The target is a bacterial nucleotidyltransferase domain-containing protein.

Target sequence: MPVKSLNSSVLKWPKRQEIFDVLSHWVQKTINSRSDIQKIGYFGSFARNDWGPGSDLDLIVIVNDAVEPFGRRSLGRDVLELPVSVDLLIFTMDEWRRHEKMNSRFYKTIQNEVVWIYEAG

Starting minibinder: KKKKKKKLSKKEKKIIKRLKILLLKRMKAFNRSFREVKYIFIERELEAASGDIDPDDIKEIQAAADRFYKLRAIFEKVRPFFRKMYEFLEKLLQ

Predicted starting complex, target first:
């Protein structure tokens, strides 16, 4: 018996609206379940409207504080059940401010592309 | 004149579906590898902003990050090829 079903992964590439409907639902659930979220946005190929099969959905979340190292942070759930990979970047406000102050290559990339879909206050 | 198959067997369709899955997995693996390297440069840029780091060292880290993003852009040029291959395999299943 195979460990993976070959048929379970044969999917049509999702429409942009389907992805953003799921994203909108996820954003509401996330901000309702925690109070430390300052900003949520998307960037990358989806923000540039040049995505295709295998593209990531790039998300950025700014929070007050975090205990885990940058590369291991999560919000405790997977927001997308579609075959689109999600790259979820979680920064603290202090880390985000540091990227801004040094005008990092990453910060410049985000500033050119990001669409903020939630901002606290 | 050469003959064309008009119908795919159940076995042939299963193989083609498997090839579609493998194609998507290969592209996702490329994205994962570049994501991991991206995280390294994000953290290095943060570390460069901390304490006693020479401004010239900051420039070197930023230059390395720029080179990395240039290399990733080259790999992003293969996405249209993967899209065409994926669409071809979908047509075979119709």

All structures and changes in binding described here are predictions, not measurements.

## Mutant 1

Problem: Evaluate how K17Y+R35K+Y86E affects this binder compared with the starting design, our first reference.

Solution: It probably underperforms the reference. Originally, binder Arg35 forms salt bridges with target Asp56 and Asp87, and binder Tyr86 contacts target Leu11 and Pro53. The mutant cannot be placed reliably on the target, and no single mutation can be blamed. The reference changes only when a mutant beats it.

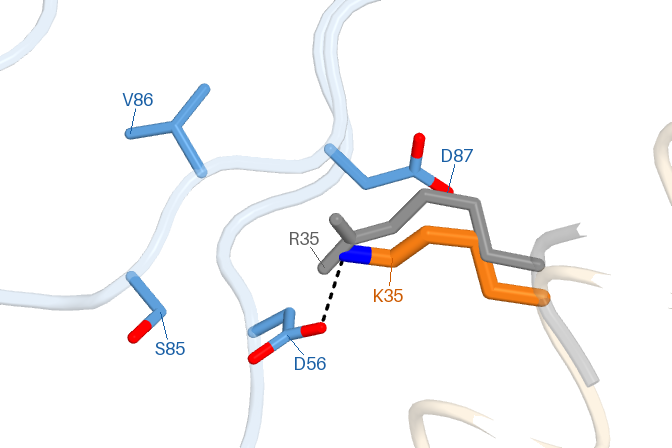
R35K near target Asp56 and Asp87, with the old side chain gray, the new one orange and target residues blue. Throughout, dashed lines are the polar contacts of just the one model drawn; the text follows the consensus of the predictions, so the two can differ.

## Mutant 2

Problem: Is K28V predicted to bind less well than the reference?

Solution: No, it should bind about as well. Binder Lys28 only grazes target Ser85. Valine rests against target Gly54 while binder Met27 loses that contact, perhaps an even trade.

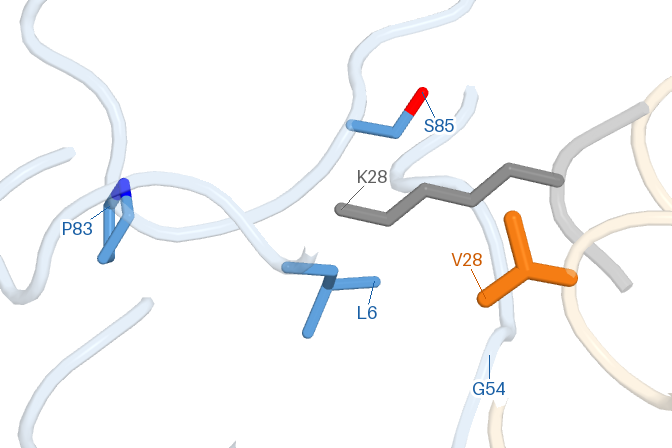
K28V near target Gly54 and Ser85.

## Mutant 3

Problem: Should I prioritize K17E+I21T+E43L when choosing binders to make?

Solution: No particular reason; predicted binding is essentially unchanged. Binder position 17 still has no steady partner, Thr21 gives up isoleucine's contact with target Val10, and binder Leu43 lies against target Phe70 as glutamate does.

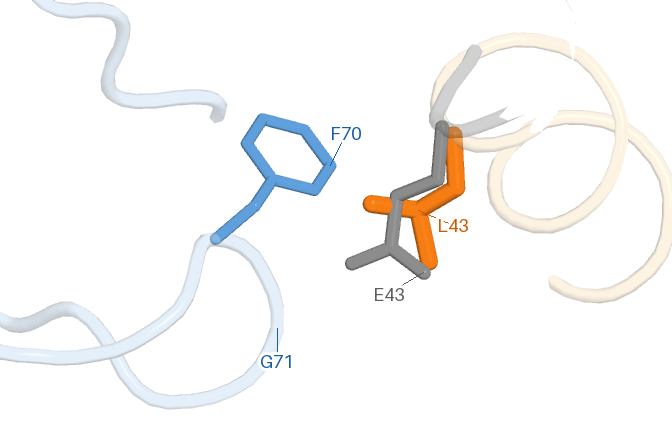
E43L beside target Phe70 and Gly71.

## Mutant 4

Problem: Predict the consequence of K25S for target engagement.

Solution: Probably no change. Neither lysine nor serine at this position in the binder's first helix makes a lasting target contact.

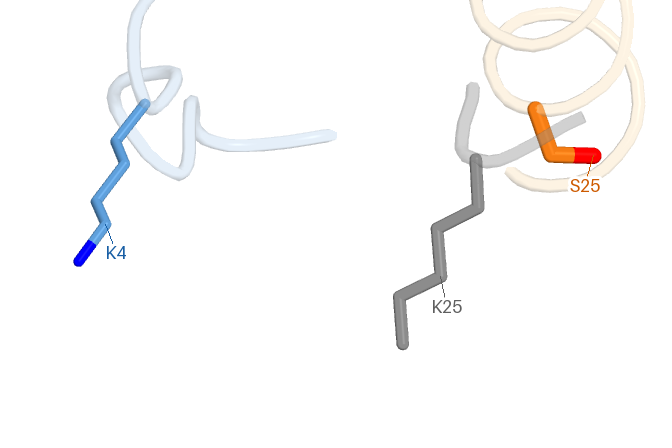
K25S with target Lys4.

## Mutant 5

Problem: After A48G, is the binder expected to bind more or less avidly?

Solution: Apparently neither; modelled binding looks unchanged. Glycine lacks the methyl group with which binder Ala48 meets target Met102, so that contact seems dispensable.

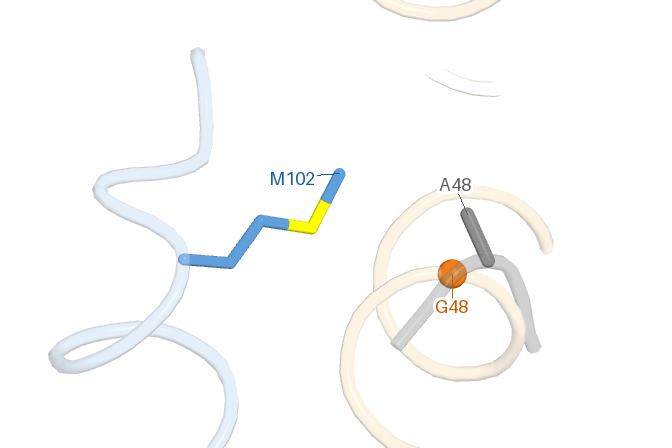
A48G beside target Met102.

## Mutant 6

Problem: If we make K17F, do we lose predicted affinity?

Solution: No, predicted affinity is kept. Binder Lys17 has no steady partner, whereas phenylalanine reaches target Leu11. An extra hydrophobic contact does not guarantee improvement.

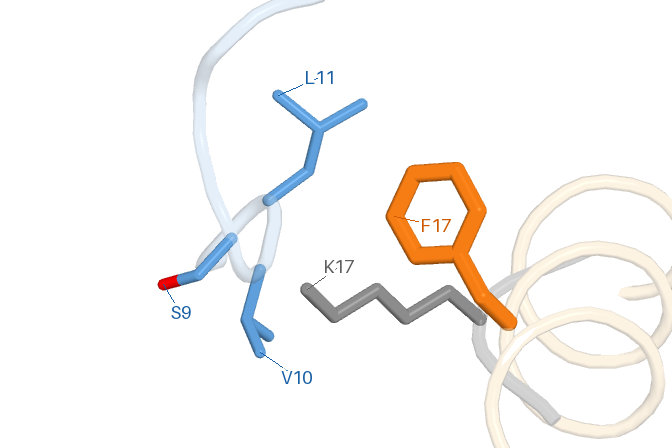
K17F near target Val10 and Leu11, with the old binder laid onto the new pose.

## Mutant 7

Problem: Evaluate A49Y against the reference.

Solution: It probably matches the reference. Binder Ala49 touches target Arg98 and Met102, while tyrosine touches target Met102 and Ser104. Binder Glu45 stops packing against that same pair, so the ring may merely take over its role.

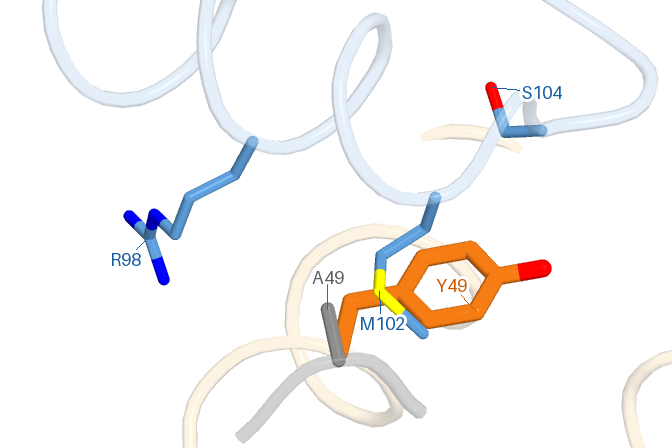
A49Y among target Arg98, Met102 and Ser104.

## Mutant 8

Problem: Is Y39H expected to bind less well than the reference?

Solution: No, it is predicted to bind far better, and becomes the reference. Like tyrosine, this first-helix histidine hydrogen-bonds to target Asp87 and packs against target Asp87 and Leu89, so local contacts do not explain the gain. The smaller ring may let the helix settle differently: binder Phe41 now meets target Arg105 and Phe106, and binder Glu45 trades packing for a hydrogen bond to target Ser104.

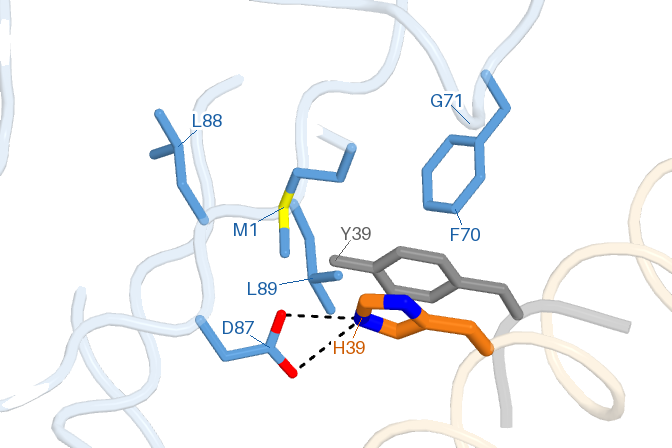
Y39H near target Phe70, Asp87 and Leu89.

## Mutant 9

Problem: Should I prioritize adding Y69F?

Solution: No particular reason; computed binding stays level. In the binder's second helix, Tyr69 hydrogen-bonds to target Thr109 and the backbone of target Arg105. Phenylalanine loses these bonds but still leans on Arg105, suggesting that the ring matters more than the hydroxyl.

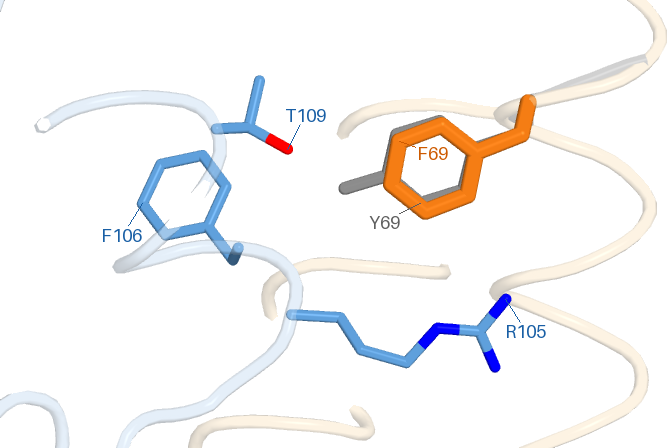
Y69F beside target Arg105, Phe106 and Thr109.

## Mutant 10

Problem: Predict the consequence of R35E+A65S+Y69R for target engagement.

Solution: Probably far weaker engagement, with no dependable bound arrangement. In the reference, binder Arg35 pairs with target Asp56, while binder Ala65 and Tyr69 rest against target Arg105. Glutamate near aspartate and arginine near arginine could both cause repulsion, but the mutations' effects cannot be separated.

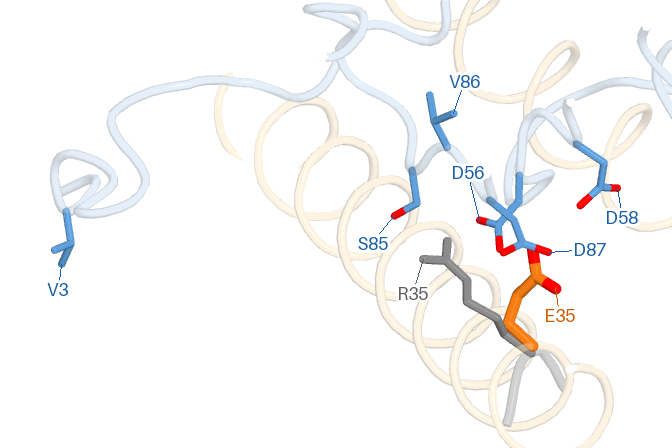
R35E near target Asp56, Asp58 and Asp87.

## Mutant 11

Problem: After I42M, is modelled binding more or less avid?

Solution: Less avid, by this prediction. Binder Ile42 sits in a hydrophobic patch formed by target Phe70, Leu89, Phe91 and Phe106. Methionine reaches target Phe43 but leaves Phe91, and binder Arg35 and Glu45 lose hydrogen bonds. The longer, flexible chain may fit less snugly than branched isoleucine.

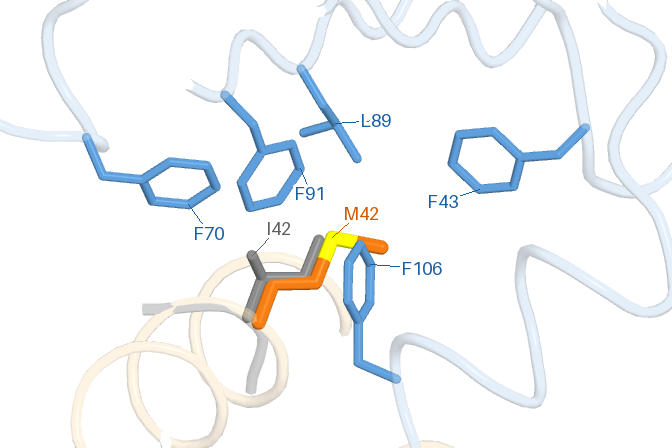
I42M among target Phe43, Phe70, Leu89, Phe91 and Phe106.

## Mutant 12

Problem: If we make L8Y, does computed affinity fall?

Solution: No, computed affinity holds. Position 8 lies in a binder loop, where neither side chain steadily touches the target.

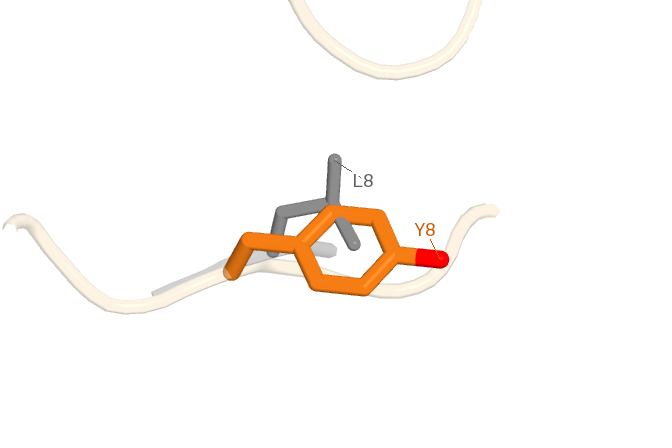
L8Y, with no target residue close enough to draw.

## Mutant 13

Problem: Evaluate K20L+L46K+R83Q against the reference.

Solution: It probably underperforms the reference. Binder Leu20 replaces a hydrogen bond to the backbone of target Leu11 with packing. Binder Lys46 gains a salt bridge to target Glu95, but loses leucine's contacts with target Phe70, Phe91 and His99 and approaches the target's positive Arg73. Binder Gln83 lacks arginine's bonds to the backbone of target Asp50 and Trp51. Any of these could contribute.

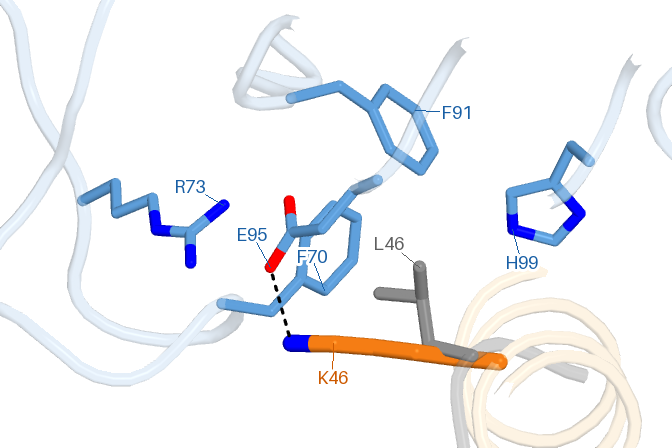
L46K among target Phe70, Arg73, Phe91 and Glu95.

## Mutant 14

Problem: Is E43W predicted to bind less well than the reference?

Solution: Yes, far less well in the prediction. Both side chains touch target Phe70, but binder Phe41 now loses target Arg105 and Phe106. Leucine at binder position 43 is tolerated in mutant 3, albeit in another background, so tryptophan's bulk seems a likelier cause than the lost charge.

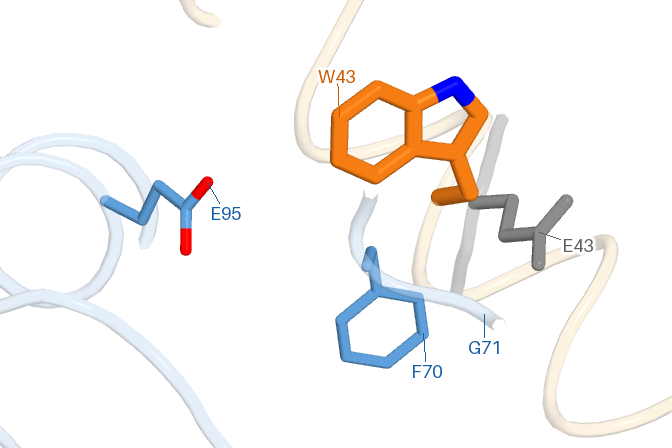
E43W near target Phe70, Gly71 and Glu95.

## Mutant 15

Problem: Should I prioritize A65D?

Solution: No, deprioritize it; predicted binding falls sharply. Binder Ala65 nestles against target Arg105, whereas aspartate hardly reaches it, despite their opposite charges. Binder Phe41 also loses target Arg105 and Phe106, and binder Glu45 its bond to target Ser104. Close packing by a small side chain may matter more here than charge.

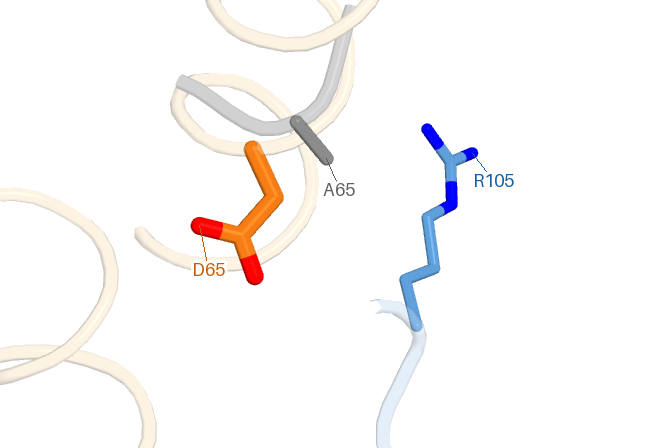
A65D beside target Arg105.

## Mutant 16

Problem: Predict how R35Q+I42V+Y69V affects target engagement.

Solution: Probably far weaker engagement. Binder Gln35 hydrogen-bonds to target Asp58 but forfeits the salt bridge to target Asp56. Binder Val42 falls short of target Leu89, and binder Val69 loses target Arg105. Each side chain shrinks, and each one's share of the loss is unknown.

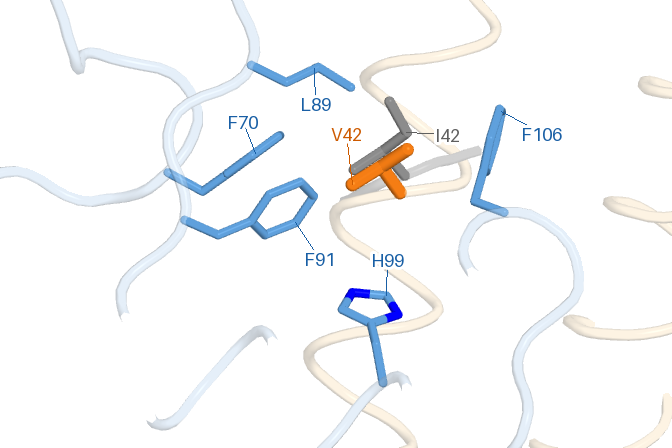
I42V among target Phe70, Leu89, Phe91 and Phe106.

## Mutant 17

Problem: After I21L+L24V+E76R, is the binder expected to bind more or less avidly?

Solution: More avidly, the prediction suggests, and this becomes the reference. Binder Leu21 packs against target Val10 and Leu11, where isoleucine only brushes Leu11. Binder Val24 keeps target Trp13 but releases target Pro53. Binder Arg76 swaps glutamate's salt bridge with target Arg48 for one with target Asp50, with a like charge nearby either way. No mutation can take the credit alone.

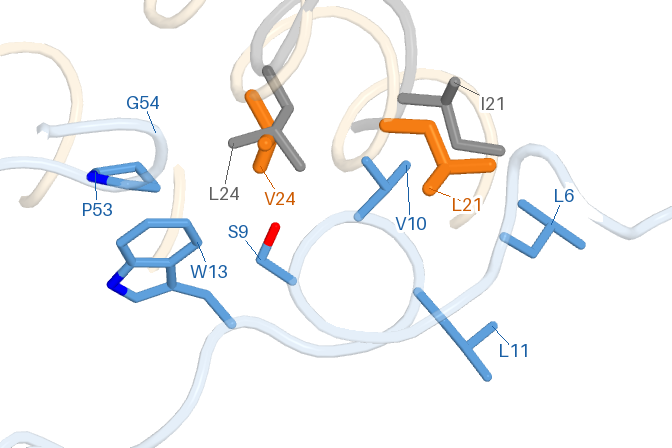
I21L+L24V near target Val10, Leu11, Trp13 and Pro53.

## What the predictions favor

The best design carries I21L+L24V+Y39H+E76R and is predicted to bind far better than the start.

Final sequence: KKKKKKKLSKKEKKIIKRLKLLLVKRMKAFNRSFREVKHIFIERELEAASGDIDPDDIKEIQAAADRFYKLRAIFRKVRPFFRKMYEFLEKLLQ

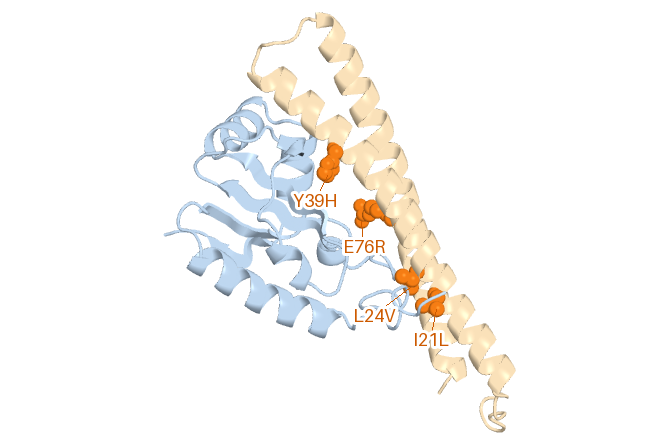
The final complex, with the target pale blue, the binder pale orange and the changed side chains as orange spheres.

On the binder's first helix, the predictions favor histidine over tyrosine at 39, facing target Asp87 and Leu89, the only gain traced to a single mutation. They also favor binder Ile42 in the target's aromatic patch. Combined mutants suggest, less firmly, keeping hydrophobic Leu46 beside it and positive Arg35 facing the target's aspartates.

On the second helix, they favor small Ala65 and an aromatic ring at 69, both against target Arg105. Binder Leu21, Val24 and Arg76 are favored as a set.

The predictions argue against methionine at binder position 42, tryptophan at 43 and aspartate at 65, and against shortening 35, 42 and 69 together. The single mutations tried at 8, 17, 25, 28, 48 and 49 make little difference.